User: A lone phenylalanine sits among charged residues on a helical face of Acidianus Cas2, a CRISPR-associated endoribonuclease. How does this antibody Fv meet that face?

Target: MIYVVVYDITDNLVRGRVADFLRSKGLKRIQYSVFSGELSSSQLKDVESGLWMITRRKKKLDLGERLSILIFPLTNNQFDQRIFIGLGKENGGEGEEILW

Starting Fv: VH: QVQLTESGPGLVAPSQSLSITCTVSGFSLTDYVVHWVRQPPGKGLEWLVVISSEGDTDYNSALKSRLSISKDNSKSQVFLKMNSLQTDDTAMYYCARDFGMDYWGQGTTLTVSS VL: DIELTQSPATLSVTPGDSVSLSCRASQSIGQLLHWYQQKSHESPRLLIKYANILESGIPSRFSGSGSGTDFTLSINSVETEDFGMYFCQQDAPDTYTFGGGTKLEIK

A model of the two together, with the target as the first chain:
Amino acid sequence: MIYVVVYDITDNLVRGRVADFLRSKGLKRIQYSVFSGELSSSQLKDVESGLWMITRRKKKLDLGERLSILIFPLTNNQFDQRIFIGLGKENGGEGEEILW
Amino acid sequence: QVQLTESGPGLVAPSQSLSITCTVSGFSLTDYVVHWVRQPPGKGLEWLVVISSEGDTDYNSALKSRLSISKDNSKSQVFLKMNSLQTDDTAMYYCARDFGMDYWGQGTTLTVSS
Amino acid sequence: DIELTQSPATLSVTPGDSVSLSCRASQSIGQLLHWYQQKSHESPRLLIKYANILESGIPSRFSGSGSGTDFTLSINSVETEDFGMYFCQQDAPDTYTFGGGTKLEIK
């Protein structure tokens, strides 16, 4: 199953931890705050648990603060039918896979 | 290649202030967080502070009143200040990159002694 | 705050032995745990991130496991270059707490 993770997080440290965690779990960034990739049921459970732990400190939001994460399950075919509109390559000009 | 290098005064008297610099190369401070971590002689590691790519900071709560961090992205430098030094602040001071701290400097020794 | 307790404090082994090092968190941290090696007079080196992800360039004899409160670093067939200190570190809720370390030494 492909999962698309969409987040809207104003706190830069929390946002950075979310992004690093998702990347380390094998997901690829497809937009600034959007990651996608294939996960088994057990891998999804680990991702959910980790995201919950990264965000659990935030007990309430101050004015103008945001903290939300959405995870959408897709079949491979549904994901492949996505429409990209933009300039350059879909994931920001490629090579953004900043891994080693 | 990714490198971090700490530089500092080496020896400081009690009650004075520490100022140390982490100079980075092989990556941009606009893309990665940087931590400061210290290690007293023969002891474990103690996290001090982090500065994000966009300049947000988070501090070790026990030391927050004495610490400040800043950076200059154009010079590729991160600065740590610590006030009111005591002898138990004697340690090796490291800077390190990212949330799994994947690259570390070689450290700079601080000795706080009369 | 979250405390990390590493055990044993010292582990004496012969090269070729397989070993396991324990890290226990005072409350659940999911998989938000990293392992570092520190050899004498050197900086720490990241081995494992997020409990079980081997860092690039680290030998496959190193592996990590665990979730929640109990974590293990395993070294299959210890080599002479593996002797030194091993630290666990969490980055879950508040601060980046380190464990007290385990010393791996030659018997």
């Amino acid at each position: 199953m492909i999962y698309v993770v969409v987040y809207d997080i104003t706190d830069n440290l929390v946002r950075g931890r979310v992004a690093d965690f998702l990347r380390s779990k094998g997901l690829k960034r497809i937009q600034y705050s959007v990651f996608s990739g294939e996960l088994s049921s057990s891998q999804l459970k680990d991702v959910e648990s980790g995201l919950w732990m990264i965000t659990r400190r935030k007990k309430k939001l101050d004015l103008g603060e945001r903290l939300s994460i959405l995870i959408f399950p897709l079949t491979n075919n549904q994901f492949d039918q996505r429409i990209f509109i933009g300039l350059g390559k879909e994931n920001g000009g490629e090579g953004e896979e900043i891994l080693w | 290649q990714v490198q971090l290098t700490e530089s500092g005064p080496g020896l400081v008297a009690p009650s004075q202030s520490l100022s140390i610099t982490c100079t980075v190369s092989g990556f941009s401070l606009t893309d990665y967080v940087v931590h400061w971590v210290r290690q007293p002689p023969g002891k474990g590691l103690e996290w001090l502070v982090v500065i994000s790519s966009e300049g947000d900071t988070d501090y070790n709560s026990a030391l927050k009143s004495r610490l400040s961090i800043s950076k200059d992205n154009s010079k590729s430098q991160v600065f740590l200040k610590m006030n009111s030094l005591q002898t138990d602040d004697t340690a090796m001071y490291y800077c390190a990159r990212d949330f799994g701290m994947d690259y570390w400097g070689q450290g700079t020794t601080l000795t706080v002694s009369s | 705050d979250i405390e990390l307790t590493q055990s044993p404090a010292t582990l004496s082994v012969t090269p070729g032995d397989s070993v396991s090092l324990s890290c226990r968190a005072s409350q659940s941290i999911g998989q938000l745990l990293h392992w570092y090696q520190q050899k004498s007079h050197e900086s720490p080196r990241l081995l494992i991130k997020y409990a079980n992800i081997l860092e690039s360039g680290i030998p496959s004899r190193f592996s990590g496991s665990g979730s929640g409160t109990d974590f293990t670093l395993s070294i299959n067939s210890v080599e002479t270059e593996d002797f030194g200190m091993y630290f666990c570190q969490q980055d879950a809720p508040d601060t980046y707490t380190f464990g007290g370390g385990t010393k791996l030494e030659i018997k």

Advisor: That phenylalanine, F21, lies against L:L32 and L:Y50. H: and L: mark the binder's heavy and light chains, unprefixed residues are the target's, and numbering is sequential along each chain. The heavy chain covers N12 and L13, and both chains reach R17, D20 and R57. All structures and outcomes here are computed, with no experiment behind them.

User: Does H:F99L reduce the binder's affinity?

Advisor: Yes, it reduces predicted affinity. In CDR-H3, the phenylalanine rests against L13, G16, R17 and D20. The smaller leucine keeps only G16 and R17. Elsewhere, L:K49 gains a hydrogen bond to S24, but L:L32 loses its contact with F21.

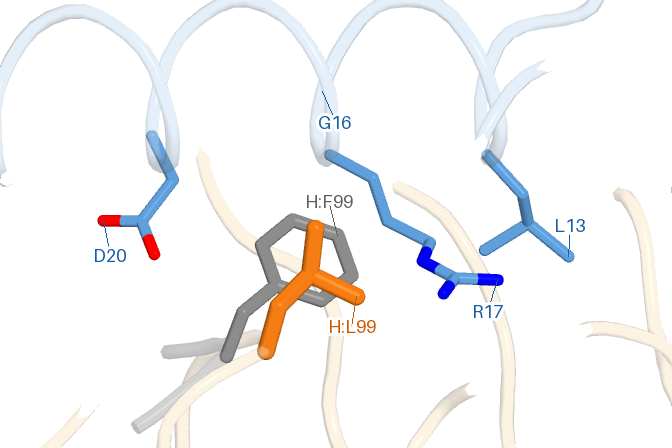
H:F99L beside L13, G16, R17 and D20, with the old side chain gray, the new one orange and target residues blue. Throughout, dashed lines are the polar contacts of just the one model drawn; only those that persist from model to model count as bonds in the text.

User: Could L:G30A give a tighter hold?

Advisor: Yes, the modelled hold is tighter, and the substitution is kept. The CDR-L1 glycine only grazes S49 and M53, whereas alanine settles against S49, plausibly filling a small gap. New contacts join H:V33 to L13, L:N52 to K25 and the charge of L:D91 to R17, though H:D56 loses its hydrogen bond to N12.

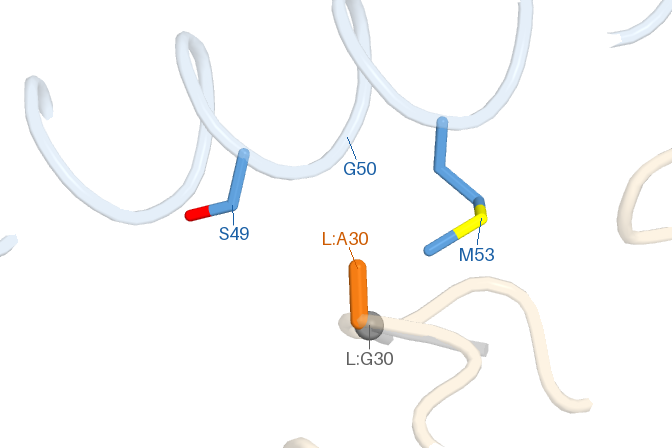
L:G30A with S49, G50 and M53.

User: Is H:S52R a favourable change?

Advisor: No, it is predicted to be strongly unfavourable. The CDR-H2 serine sits against L13. Arginine gives that up and brings a positive charge near R57, suggesting repulsion. The salt bridges from H:E54 to R15 and H:D58 to R57 also disappear.

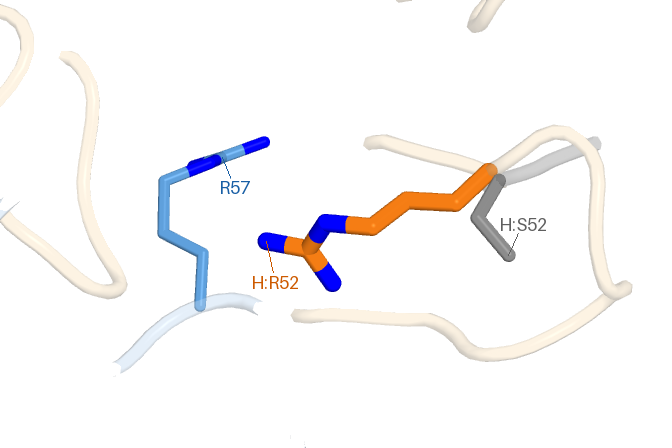
H:S52R near R57, with the old binder laid onto the new pose.

User: Is L:I53V an upgrade over the best design so far?

Advisor: Yes, it is a predicted upgrade, and it carries forward. Valine, one carbon smaller, preserves this CDR-L2 position's packing against S24 and K25. Farther away, an unfavourable approach of H:D56 to D11 vanishes, as does contact between L:P93 and R56. The local contacts don't explain the gain.

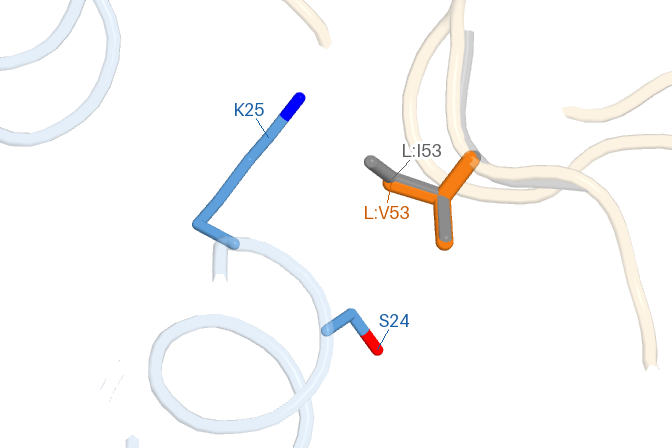
L:I53V with S24 and K25.

User: Tell me whether the L:D94N mutant gains or loses affinity.

Advisor: Neither; computed affinity is about the same, so aspartate stays. The neutral amide gives up a salt bridge from CDR-L3 to R57, which suggests that this pairing contributes little.

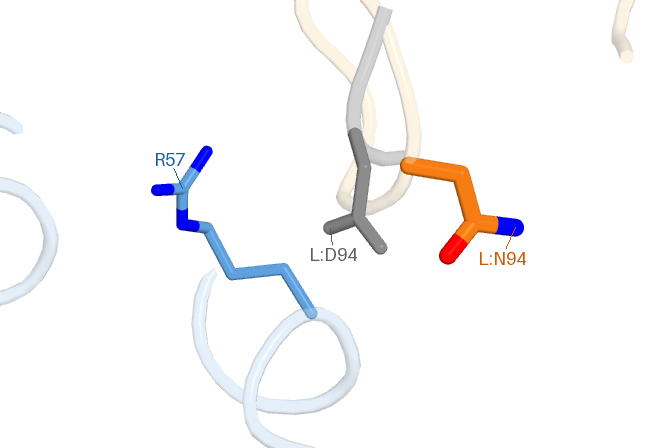
L:D94N beside R57.

User: Does L:N52D reduce affinity?

Advisor: No, it leaves expected affinity much as it is, and is not adopted. A CDR-L2 hydrogen bond to K25 becomes a salt bridge. However, L:Q31 loses its hydrogen bond to D46 and H:D56 nears D11 again, perhaps offsetting any benefit.

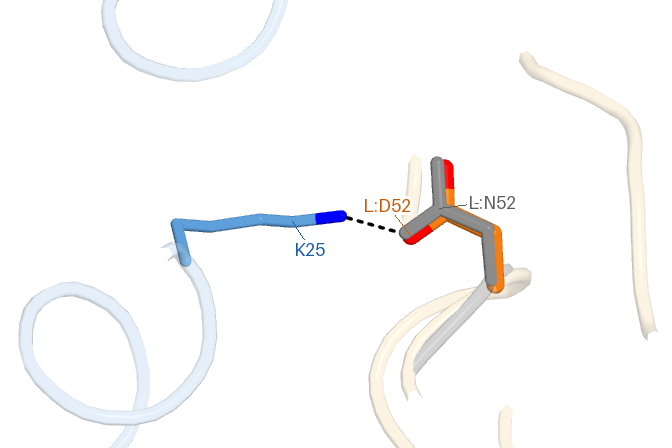
L:N52D beside K25.

User: Could L:P93V tighten the hold?

Advisor: No, the predicted hold stays similar, and proline remains. This CDR-L3 residue only brushes R17 and R57, so there seems little to lose when valine makes no lasting contact. L:V53 also slips off S24.

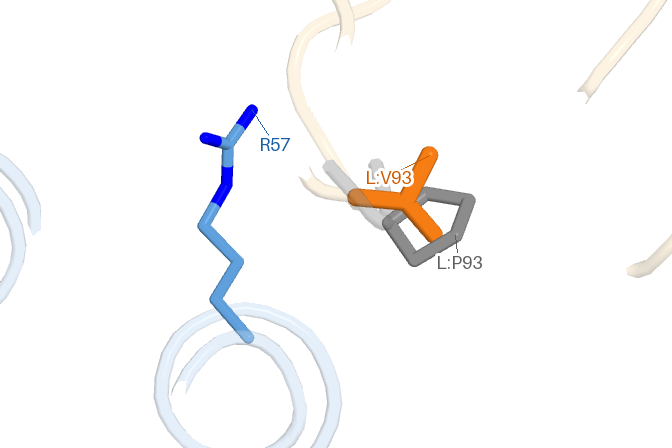
L:P93V near R57.

User: Is H:E54R/H:D58E/L:K49R/L:Y50R favourable for binding?

Advisor: No, it is highly unfavourable in the prediction, which cannot place the binder reliably. Beforehand, H:E54 hydrogen-bonds to N12, H:D58 pairs with R57, framework residue L:K49 pairs with D20, and L:Y50 spans D20, F21, S24 and K25. Extra positive charge may suit this arginine-rich face poorly, but no single substitution can be blamed.

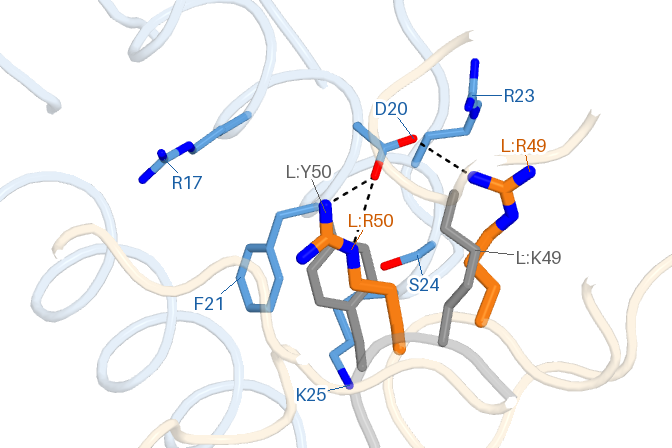
L:Y50R and L:K49R with R17, D20, F21, R23, S24 and K25.

User: Is L:L32N an upgrade over the best design so far?

Advisor: No, it is a large predicted downgrade. The CDR-L1 leucine nestles against F21, M53 and I54, a hydrophobic patch that asparagine hardly reaches. Since the two are similar in size, polarity is the likely problem. Hydrogen bonds from L:Q31 to D46 and L:D91 to R17 also go, and new contacts from L:Y50 to R17 and L:A92 to I54 do not compensate.

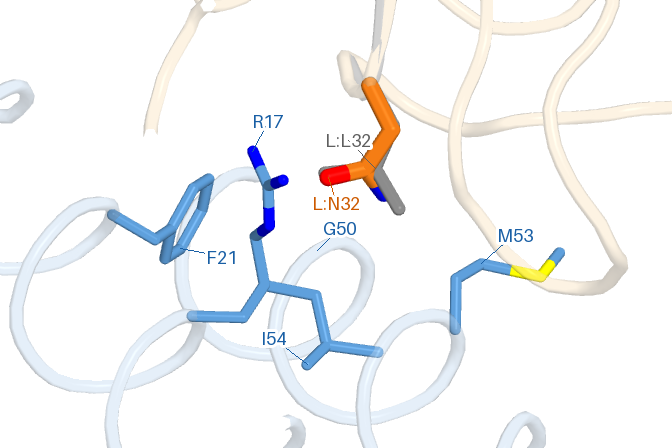
L:L32N with R17, F21, G50, M53 and I54.

User: Tell me whether L:S28Y/L:L32R/L:V53I/L:D94E gains or loses affinity.

Advisor: It loses a great deal of predicted affinity, and no dependable bound arrangement emerges. Originally, L:S28 skims M53, L:L32 covers the hydrophobic patch, L:V53 meets S24 and K25, and L:D94 pairs with R57. Putting arginine on that patch is a plausible cause, though this mutant does not isolate it.

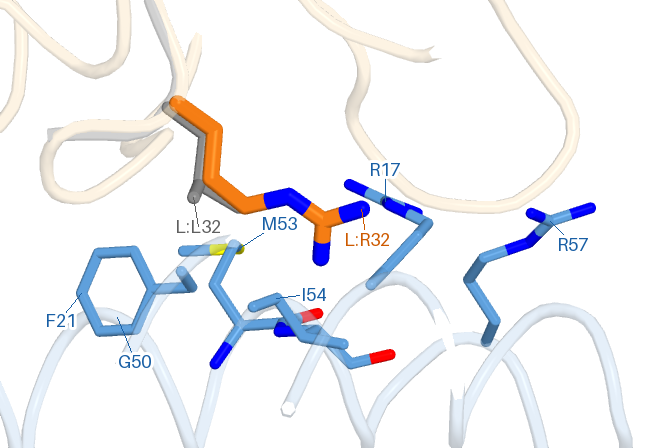
L:L32R near F21, M53, I54 and R57, with the mutant laid onto the earlier design's pose.

User: Does L:L32F/L:Y50R/L:D91W/L:P93G reduce affinity?

Advisor: Yes, computed affinity falls sharply, and the binder's placement becomes uncertain. This mutant replaces both residues lying against F21, the aspartate paired with R17, and a proline making only light contact. Their separate effects cannot be untangled.

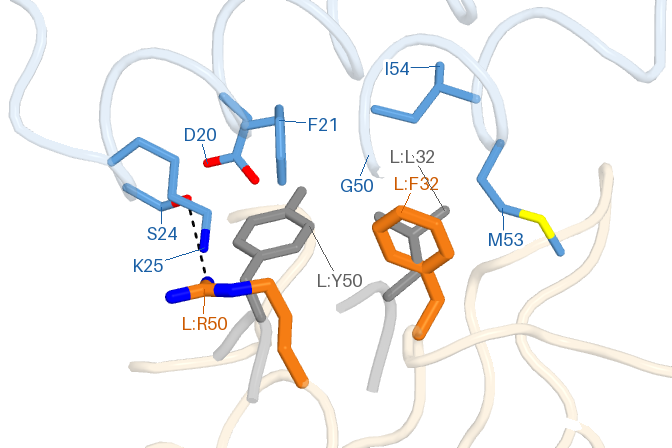
L:Y50R and L:L32F with D20, F21, S24, K25, M53 and I54.

User: Could L:Y50N give a tighter hold?

Advisor: No, the modelled hold is looser. The CDR-L2 tyrosine hydrogen-bonds to D20 and lies across D20, F21 and S24. Asparagine keeps contact with F21 and the backbone hydrogen bond with K25, and bonds to S24. It no longer reaches D20, which may account for the decline.

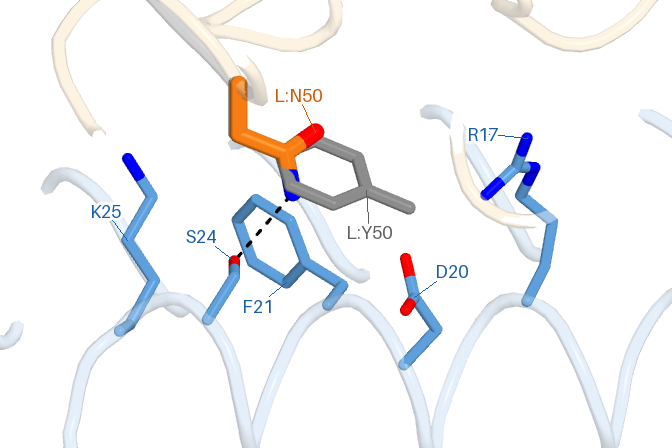
L:Y50N with R17, D20, F21, S24 and K25.

User: Would you call L:Y50L favourable?

Advisor: No, it is predicted to be very unfavourable, with no trustworthy pose. Leucine has neither tyrosine's ring nor a hydroxyl to offer D20. Because asparagine costs less, this position seems to need hydrogen bonding as well as packing.

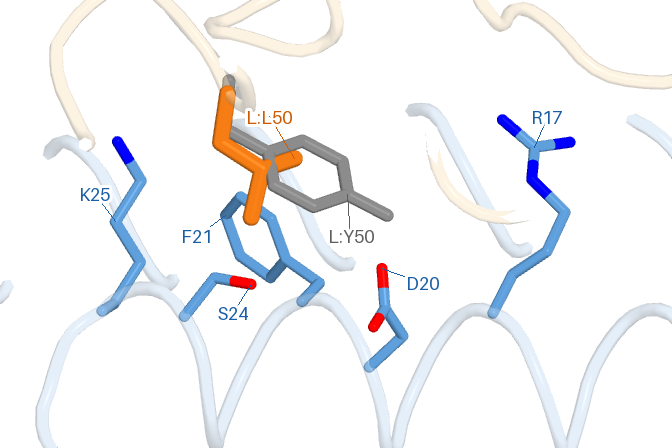
L:Y50L near D20, F21, S24 and K25, with the mutant laid onto the earlier design's pose.

User: Is H:F99L an upgrade now that the best design so far carries L:G30A/L:I53V?

Advisor: No, it is a sideways move in predicted binding, so phenylalanine stays. Here both residues touch G16, R17 and D20. The same substitution sheds contacts in the starting design, so its cost apparently depends on the surrounding interface.

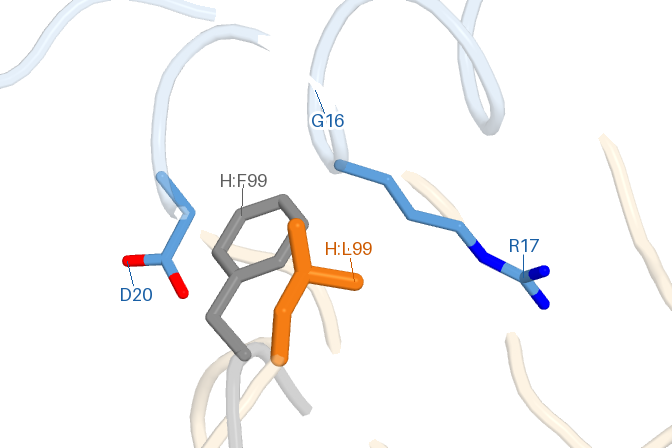
H:F99L with G16, R17 and D20.

User: Tell me whether L:N52F gains or loses affinity.

Advisor: It loses predicted affinity. Phenylalanine cannot make asparagine's hydrogen bond to K25, and L:Y50 loses its backbone bond to that lysine too. Since aspartate is tolerated, K25 appears to prefer a polar partner here.

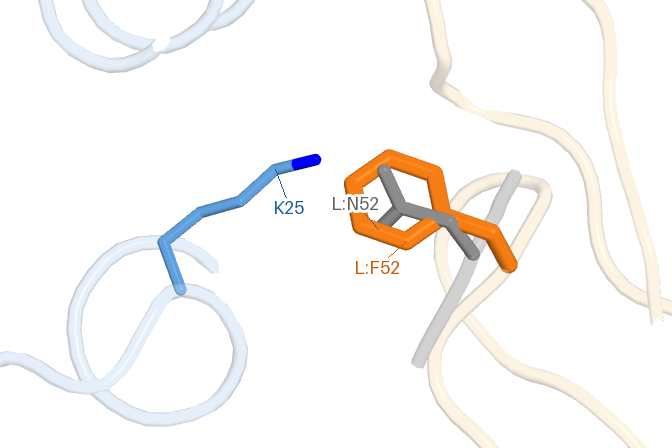
L:N52F beside K25.

User: Does H:Y32N/H:S52D/H:E54G/L:Y96W reduce affinity?

Advisor: No, it raises predicted affinity, and all four substitutions are kept. In CDR-L3, tryptophan lies against L13 and R57, where tyrosine only grazes R57. In CDR-H2, H:D52 retains contact with L13 but sits near the like-charged D11, while H:G54 gives up the hydrogen bond to N12. Neither H:Y32 nor H:N32 makes steady contact from CDR-H1. The larger ring is a plausible contributor, but the gain belongs to the set.

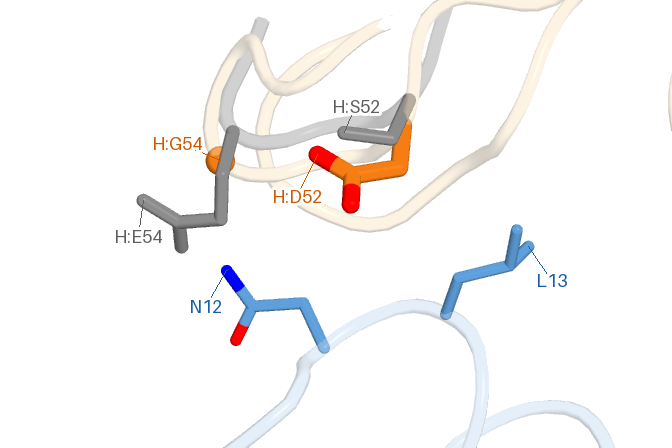
H:S52D and H:E54G with N12 and L13.

User: Which design is best overall?

Advisor: The one carrying H:Y32N/H:S52D/H:E54G/L:G30A/L:I53V/L:Y96W. Its predicted binding is far better than the starting design's, and its interface is modelled with confidence.

Final Fv: VH: QVQLTESGPGLVAPSQSLSITCTVSGFSLTDNVVHWVRQPPGKGLEWLVVIDSGGDTDYNSALKSRLSISKDNSKSQVFLKMNSLQTDDTAMYYCARDFGMDYWGQGTTLTVSS VL: DIELTQSPATLSVTPGDSVSLSCRASQSIAQLLHWYQQKSHESPRLLIKYANVLESGIPSRFSGSGSGTDFTLSINSVETEDFGMYFCQQDAPDTWTFGGGTKLEIK

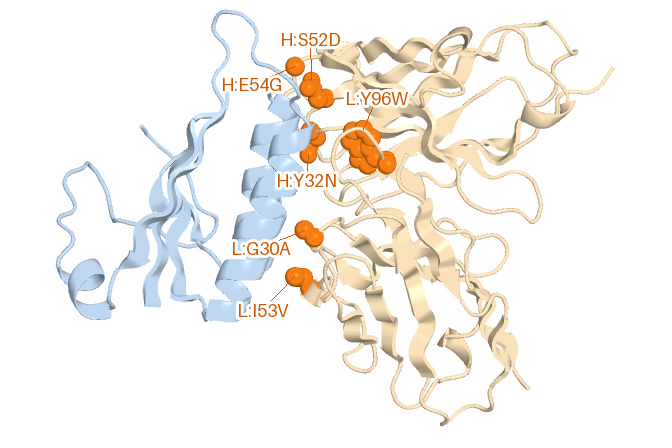
The final complex, with the target pale blue, the binder pale orange and side chains that differ from the start as orange spheres.

User: What does this target want from a binder?

Advisor: The predictions favour two anchors around F21: hydrophobic L:L32, which also covers M53 and I54, and L:Y50, which combines ring packing with a hydrogen bond to D20. Nearby, they favour compact side chains at L:A30 and L:V53, and a polar partner for K25 such as L:N52.

In the best model, H:V33, H:F99 and L:W96 gather around L13, while salt bridges join L:D91 to R17, L:K49 to D20 and H:D58 to R57, although no mutant changes those three charged residues singly.

The predictions argue against a polar residue on the hydrophobic patch, positive charge beside R57, and purely hydrophobic replacements for the residues that hydrogen-bond to D20 and K25.